Substitutions in a minibinder against a macro domain-containing protein

The target is a macro domain-containing protein.

Target sequence: MAIVFEGKANVFTVDAQTVTCTVNLVGVMGAGVAKEYKRRYPEAFERYKVACDSGFQIGQLLLQRLNDGRLGLCFPTKKHWRNGSEIEWIEQGLQKLLLTYKDKGITSLAITPLGCSNGGLDYQSQVRPMMFKYLNQMDIPVYICL

Starting binder sequence: VPVRLRYRPGPDGRPEPYFTLEQAREFARAYQEAKRNDPALARAIERQLEQFGGIVIVDEEEAERLARQ

A model of the two together, with the target as the first chain:
């Protein structure tokens, strides 16, 4: 069973082994969590950019070892940074996360509302029910950082 | 009761358990240790928490306000 915490927190400063970064598929980290991820982890940004050039897609996840000893999880929520998110893309990524997190060595997770800021989805009515549906099934601590 | 919880009213009037971020970190560490070393305690914690949709993180100012009530 997951223990899910939800509230005002910085995804980078909670004591989670894995930090989630919501991304597009064109290799740009220009705003929000992604901009801060690039600032903190420029080598991880370069690996994400290579993945975008190599066929990174909605429903796939990129897990990276970061230079501070944590894991970085790139979670695609947009195909292009200028366009919005679709709730189906959020579900595909969450399904992949639930299926693979144990084998990938994820032992705790910090995550933000998926597709809600620049993606335009509504957290309370659309994304939150979807996130809890899958995150509650993970057998690790999960921090939803609002 | 394996965990002493404090509560605030939720948006629908149901009580929501809450921690400060530091309390959440301490609880998460203790729960993960129990899963390794005391599975009966871990399951008891899970039963206590299954009735809630998650634990709210509050800042120190809100925690102090709630404690005065």
């Amino acid at each position: 069973m997951a223990i899910v915490f939800e509230g005002k927190a910085n995804v980078f400063t909670v004591d989670a082994q894995t930090v989630t970064c919501t991304v597009n598929l064109v290799g740009v980290m220009g705003a929000g969590v992604a901009k801060e991820y690039k600032r903190r982890y420029p080598e991880a940004f370069e690996r994400y950019k290579v993945a975008c050039d190599s066929g990174f897609q909605i429903g796939q996840l990129l897990l990276q070892r970061l230079n501070d000893g944590r894991l970085g999880l790139c979670f695609p929520t947009k195909k292009h940074w200028r366009n919005g998110s679709e709730i189906e893309w959020i579900e595909q990524g969450l399904q992949k996360l639930l299926l693979t997190y144990k084998d990938k060595g994820i032992t705790s997770l910090a995550i933000t509302p998926l597709g809600c800021s620049n993606g335009g989805l509504d957290y309370q009515s659309q994304v939150r029910p979807m996130m809890f549906k899958y995150l509650n099934q993970m057998d690790i601590p999960v921090y939803i950082c609002l | 009761v394996p965990v002493r919880l404090r509560y605030r009213p939720g948006p629908d009037g149901r009580p929501e358990p809450y921690f400060t971020l530091e309390q959440a970190r301490e609880f998460a560490r203790a729960y993960q240790e129990a899963k390794r070393n005391d599975p009966a305690l871990a399951r008891a914690i899970e039963r206590q928490l299954e009735q809630f949709g998650g634990i709210v993180i509050v800042d120190e100012e809100e925690a102090e306000r709630l404690a005065r009530q």

All structures and binding effects described here are computed predictions, not measurements.

Is I55V, made in the starting binder, good or bad for binding?

Prediction: Bad. Binder Ile55, in strand 3, forms backbone hydrogen bonds with target Val4 and Glu6 and rests against target Phe5. Valine is one carbon smaller and may cover that ring less well, but the mutant cannot be placed reliably, so the cause is uncertain.

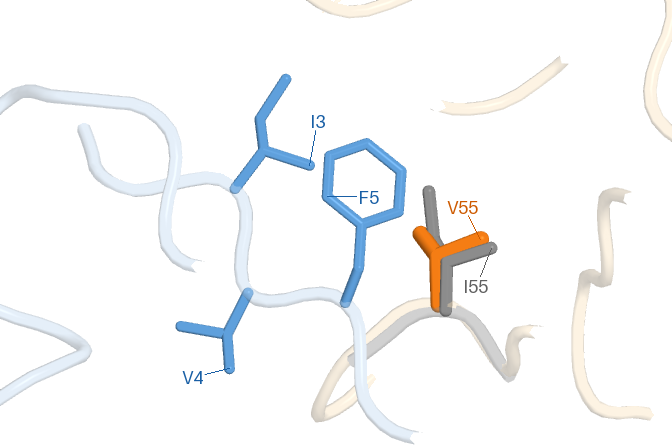
I55V beside target Ile3, Val4 and Phe5, with the old side chain gray, the new one orange and target residues blue. The close-ups each come from a single predicted structure, whose polar contacts are dashed; the text goes by what most predictions agree on, which may be fewer bonds.

Do A28K and Y31P together disrupt the starting binder's association with the target?

Prediction: Yes, severely. In binder helix 1, Ala28 lies against target Phe5 and Pro141, while Tyr31 touches target Ile3 and hydrogen-bonds to the backbone of target Met1. No convincing complex emerges. Lysine may crowd the interface and proline may distort the helix, but their effects cannot be separated.

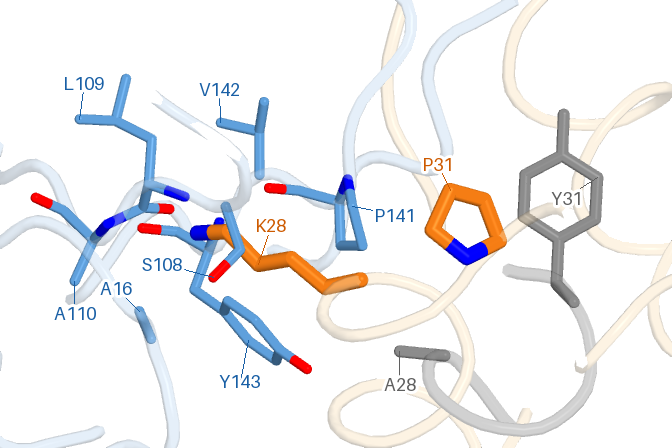
A28K and Y31P laid onto the earlier design's pose, near target Pro141, Val142 and Tyr143.

Consider Y31W. Does it raise, lower or preserve binding?

Prediction: It raises binding greatly. Tryptophan gives up tyrosine's hydrogen bond to target Met1, keeps the contact with target Ile3 and also reaches target Ala2, Ile140 and Pro141. Its larger ring probably covers this nonpolar patch more fully. Binder Gln32 gains a hydrogen bond to the backbone of target Thr107, while binder Arg25 loses contact with target Asp15. This mutant becomes the best design so far and the base for further substitutions.

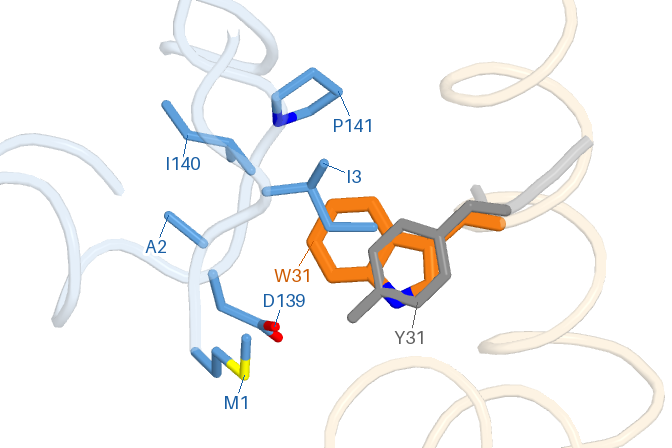
Y31W among target Met1, Ala2, Ile3, Ile140 and Pro141.

Would W31K make this binder better?

Prediction: Probably not; it looks far worse. Binder Trp31 spans target Ala2, Ile3, Ile140 and Pro141, whereas the mutant has no dependable binding position. A slender, charged lysine seems a poor replacement for a broad ring on nonpolar surface.

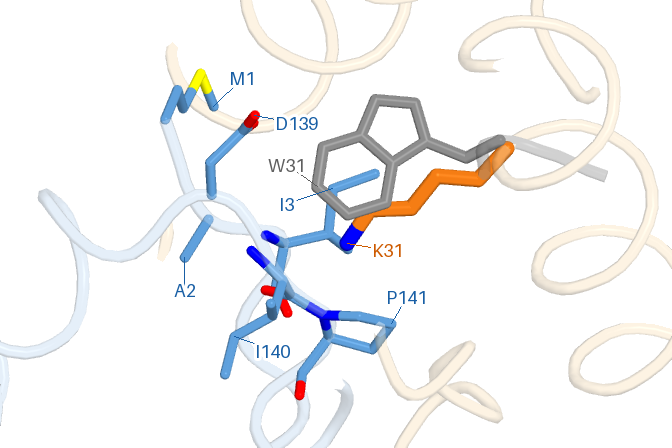
W31K laid onto the earlier design's pose, near target Ala2, Ile3, Ile140 and Pro141.

Are L21A and E46H together good or bad for binding?

Prediction: Bad. Binder Leu21 touches target Val14 and Tyr143, while alanine makes no lasting contact. At binder position 46, histidine stays against target Met1, hydrogen-bonds to the backbone of target Met1 and Ala2, and removes a negative charge near target Asp139. Binder Arg25 loses its hydrogen bonds to target Thr13 and Val14 but meets target Asp15, which also forms a salt bridge with binder Arg29. The losses may outweigh the gains, though neither substitution is tested alone.

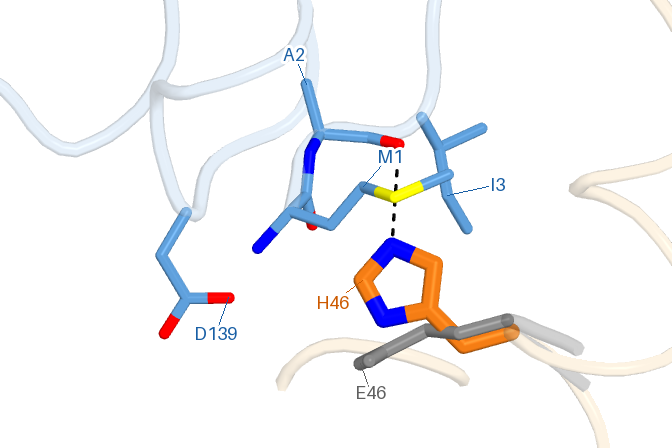
E46H near target Met1, Ala2 and Asp139.

Do Q32N and G53Y disrupt association with the target?

Prediction: Yes, severely. Binder Gln32 bonds to the backbone of target Thr107 and lies on target Pro141, while binder Gly53, in a loop, only grazes target Arg128 and Phe132. The mutant's placement is unresolved. Asparagine may be too short for the bond, or the loop may not accommodate tyrosine.

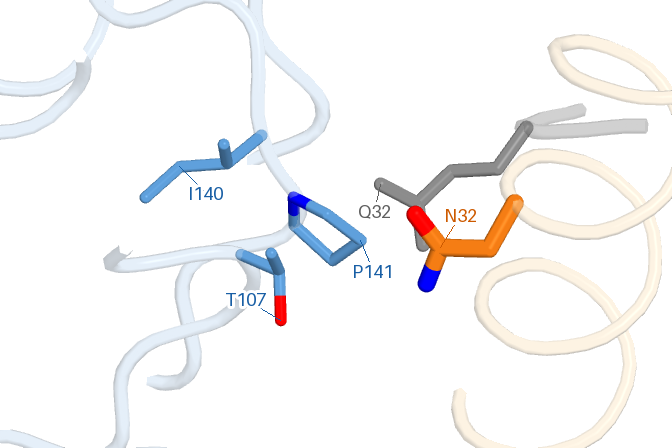
Q32N near target Thr107, Ile140 and Pro141.

Consider A24W with E46V. Does the pair raise, lower or preserve binding?

Prediction: It lowers binding greatly. Binder Ala24 touches only target Phe5. Tryptophan adds target Val14, Ala16, Pro141, Val142 and Tyr143, while binder Val46 keeps target Met1 and adds Ile3. However, binder Ala28 loses target Phe5, binder Trp31 loses target Ala2, and binder Arg25 loses its bond to target Val14. The added bulk may unseat helix 1, although E46V could share the blame.

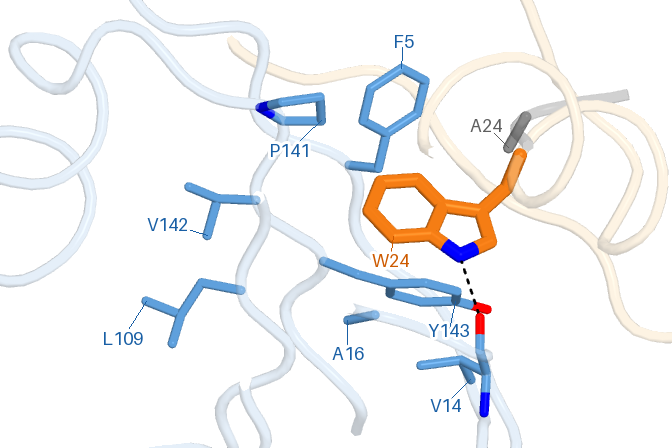
A24W among target Phe5, Val14, Ala16, Pro141 and Tyr143.

Would I57V make the binder better?

Prediction: Probably not; it looks unchanged. Both residues touch target Phe5 and Glu6 and pair with the latter's backbone, so isoleucine's extra carbon appears dispensable. The best design so far still carries Y31W alone.

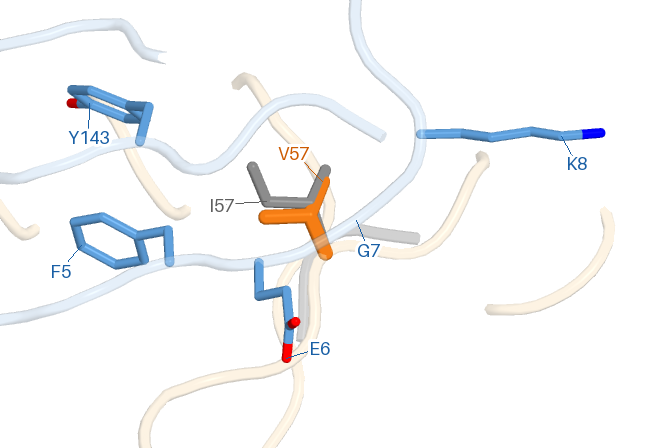
I57V near target Phe5, Glu6 and Tyr143.

With Trp31 in the binder, is I55V good or bad for binding?

Prediction: Neither good nor bad. Valine retains the backbone bonds to target Val4 and Glu6 and the contact with target Phe5. The same substitution sets the starting design back, so binder Trp31 may anchor the complex enough to absorb a small loss. The binder keeps Ile55.

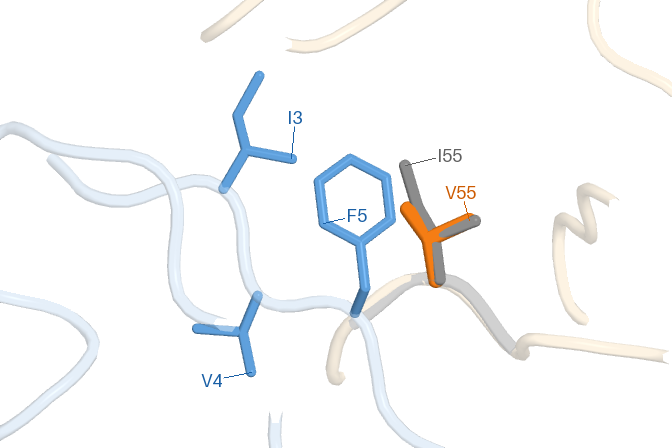
I55V beside target Ile3, Val4 and Phe5.

Does I55K disrupt the binder's association with the target?

Prediction: Yes, severely. The backbone bonds to target Val4 and Glu6 disappear, along with the contact with target Phe5. Lysine instead lies against target Phe132, close to the positive charge of target Arg128. Lost strand pairing and charge repulsion are the likely costs.

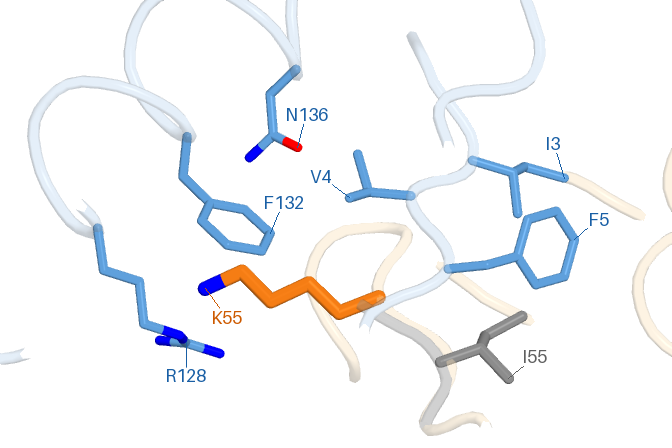
I55K with target Val4, Phe5, Arg128 and Phe132.

Consider W31K with I55T. Is binding raised, lowered or preserved?

Prediction: It is greatly lowered. The pair removes the ring covering target Ile3 and Pro141 and puts a polar side chain where isoleucine meets target Phe5. No reliable complex results. W31K alone is already very damaging, so threonine's share is unknown.

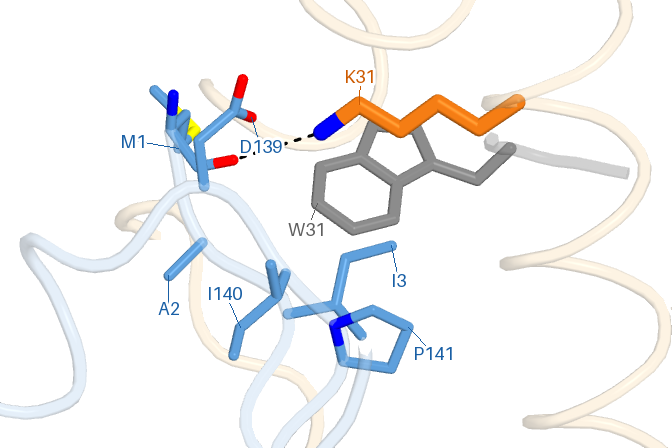
W31K near target Ala2, Ile3, Ile140 and Pro141.

Would W31V make the binder better?

Prediction: Probably not; it looks worse. Of tryptophan's partners, valine reaches only target Ile3. Binder Gln32 loses its bond to target Thr107, binder Leu49 leaves target Ile3, and binder Lys35 shifts its hydrogen bond from target Asp139 to Met1. Position 31 seems to need breadth as well as nonpolar character.

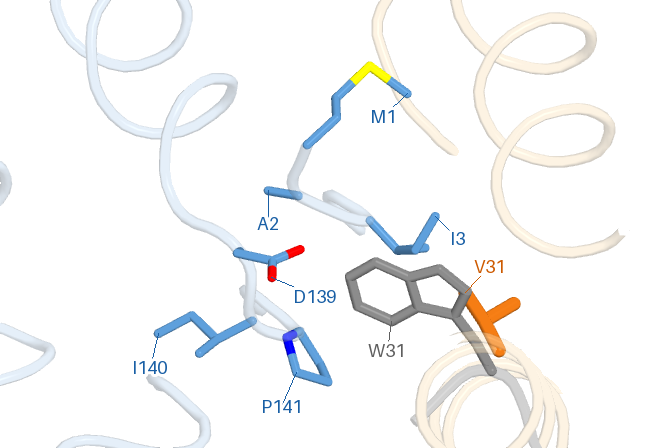
W31V near target Met1, Ile3, Asp139 and Pro141.

Are A28I and I55M together good or bad for binding?

Prediction: Very bad. Both positions keep their partners, with binder Ile28 adding target Tyr143 and binder Met55 adding target Ile3. Yet binder Phe27 loses target Phe5, binder Trp31 loses target Ala2, and binder Arg25 loses its bond to target Val14. Either new side chain could be pushing its neighbors out of place.

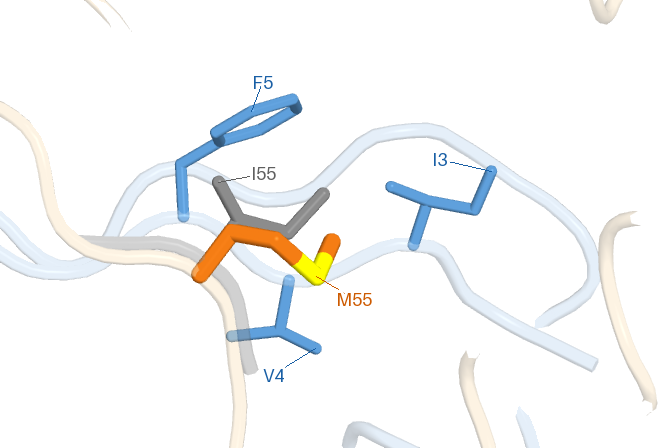
I55M beside target Ile3, Val4 and Phe5.

Do A24Y and F27V disrupt association?

Prediction: Yes, severely. Binder Ala24 and Phe27 both meet target Phe5, and Phe27 also covers target Ile3. The mutant has no trustworthy fit to inspect. Crowding at position 24 and a gap at position 27 are both plausible.

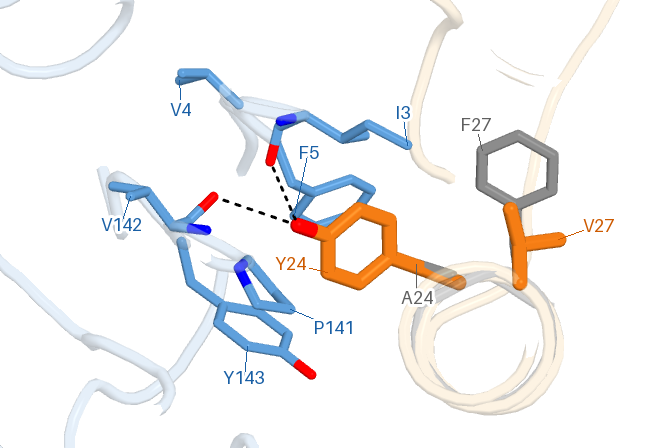
A24Y and F27V near target Ile3, Phe5, Pro141 and Tyr143.

Consider F19M with R25A. Does the pair raise, lower or preserve binding?

Prediction: It raises binding. In binder strand 2, methionine touches target Phe5 as phenylalanine does. At binder position 25, arginine's hydrogen bonds to the backbone of target Thr13 and Val14 give way to a simple contact between alanine and target Asp15. These contacts do not explain the gain. Flexible methionine may fit better, or compact, helix-friendly alanine may ease the approach. Both substitutions join Y31W in the best design so far.

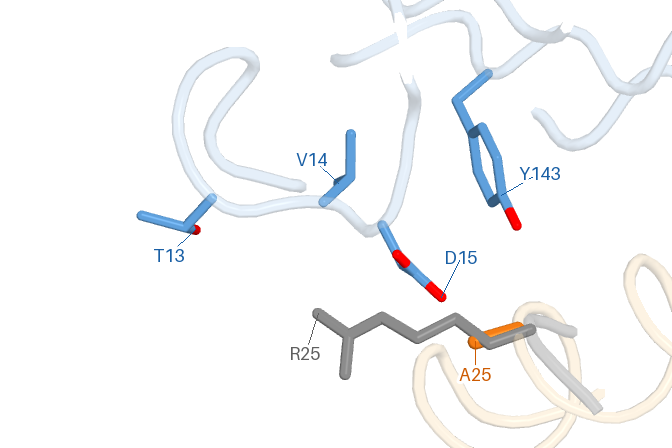
R25A near target Thr13, Val14 and Asp15.

Would I57V make this updated binder better?

Prediction: Probably not; it looks unchanged. Valine loses a contact with target Gly7 but keeps target Phe5 and Glu6, including the backbone bond, which suggests that the lost contact matters little. The binder keeps Ile57.

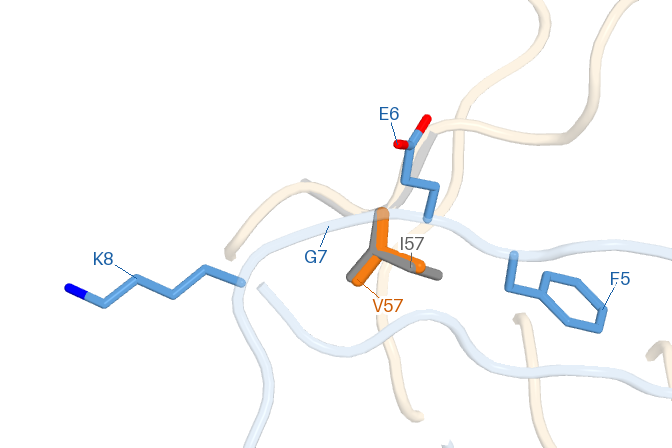
I57V beside target Phe5, Glu6 and Gly7.

Are E50W and G53D together good or bad for binding?

Prediction: Neither good nor bad. Binder position 50 touches target Met1 with either side chain. Where binder Gly53 only brushes target Phe132, aspartate settles against it and forms a salt bridge with target Arg128. That bridge may only repay the cost of taking charges out of water, or the substitutions may offset each other. Neither is kept.

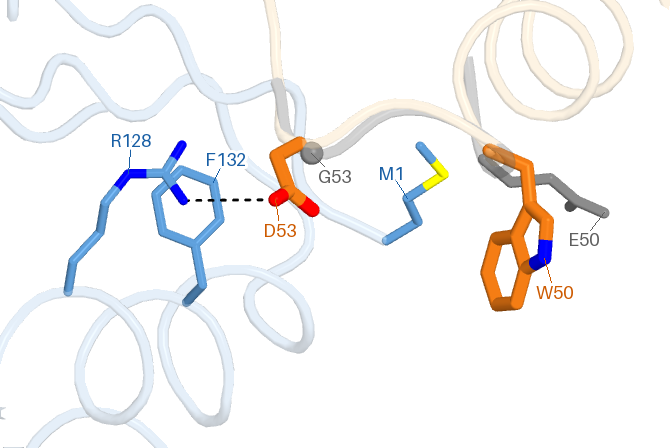
G53D and E50W with target Met1, Arg128 and Phe132.

The best design overall carries F19M, R25A and Y31W. It is predicted to bind far better than the start, and its interface is modelled with confidence.

Final binder sequence: VPVRLRYRPGPDGRPEPYMTLEQAAEFARAWQEAKRNDPALARAIERQLEQFGGIVIVDEEEAERLARQ

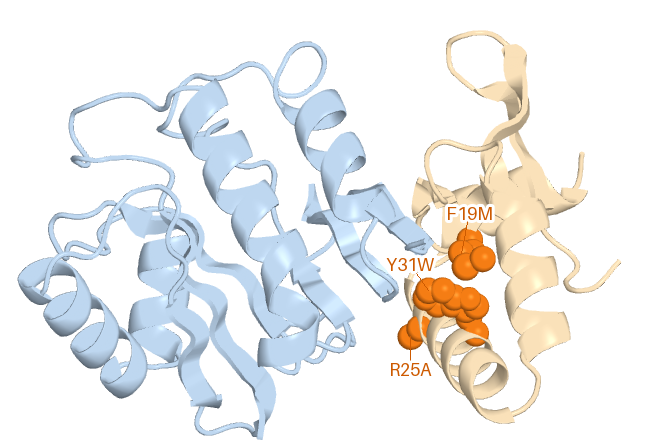
The final complex, with the target pale blue, the binder pale orange and the side chains changed by F19M, R25A and Y31W as orange spheres.

The predictions favor a binder that covers the target's nonpolar surface around Ile3, Phe5 and Pro141 while pairing with its strand at Val4 and Glu6. The clearest preference is for a broad aromatic side chain at binder position 31, where tryptophan outperforms tyrosine, valine and lysine. Binder positions 55 and 57 suit nonpolar, beta-branched residues, which favor strands. Isoleucine is the safer choice at 55, and either isoleucine or valine serves at 57.

Evidence for the other binder positions comes from paired substitutions and is less certain. It favors small alanines at 24 and 28, larger nonpolar side chains at 21 and 27, glutamine at 32, and Met19 together with Ala25. The predictions argue against lysine at 31 or 55, proline within helix 1, and extra bulk where that helix lies close to the target, even when the bulk adds contacts.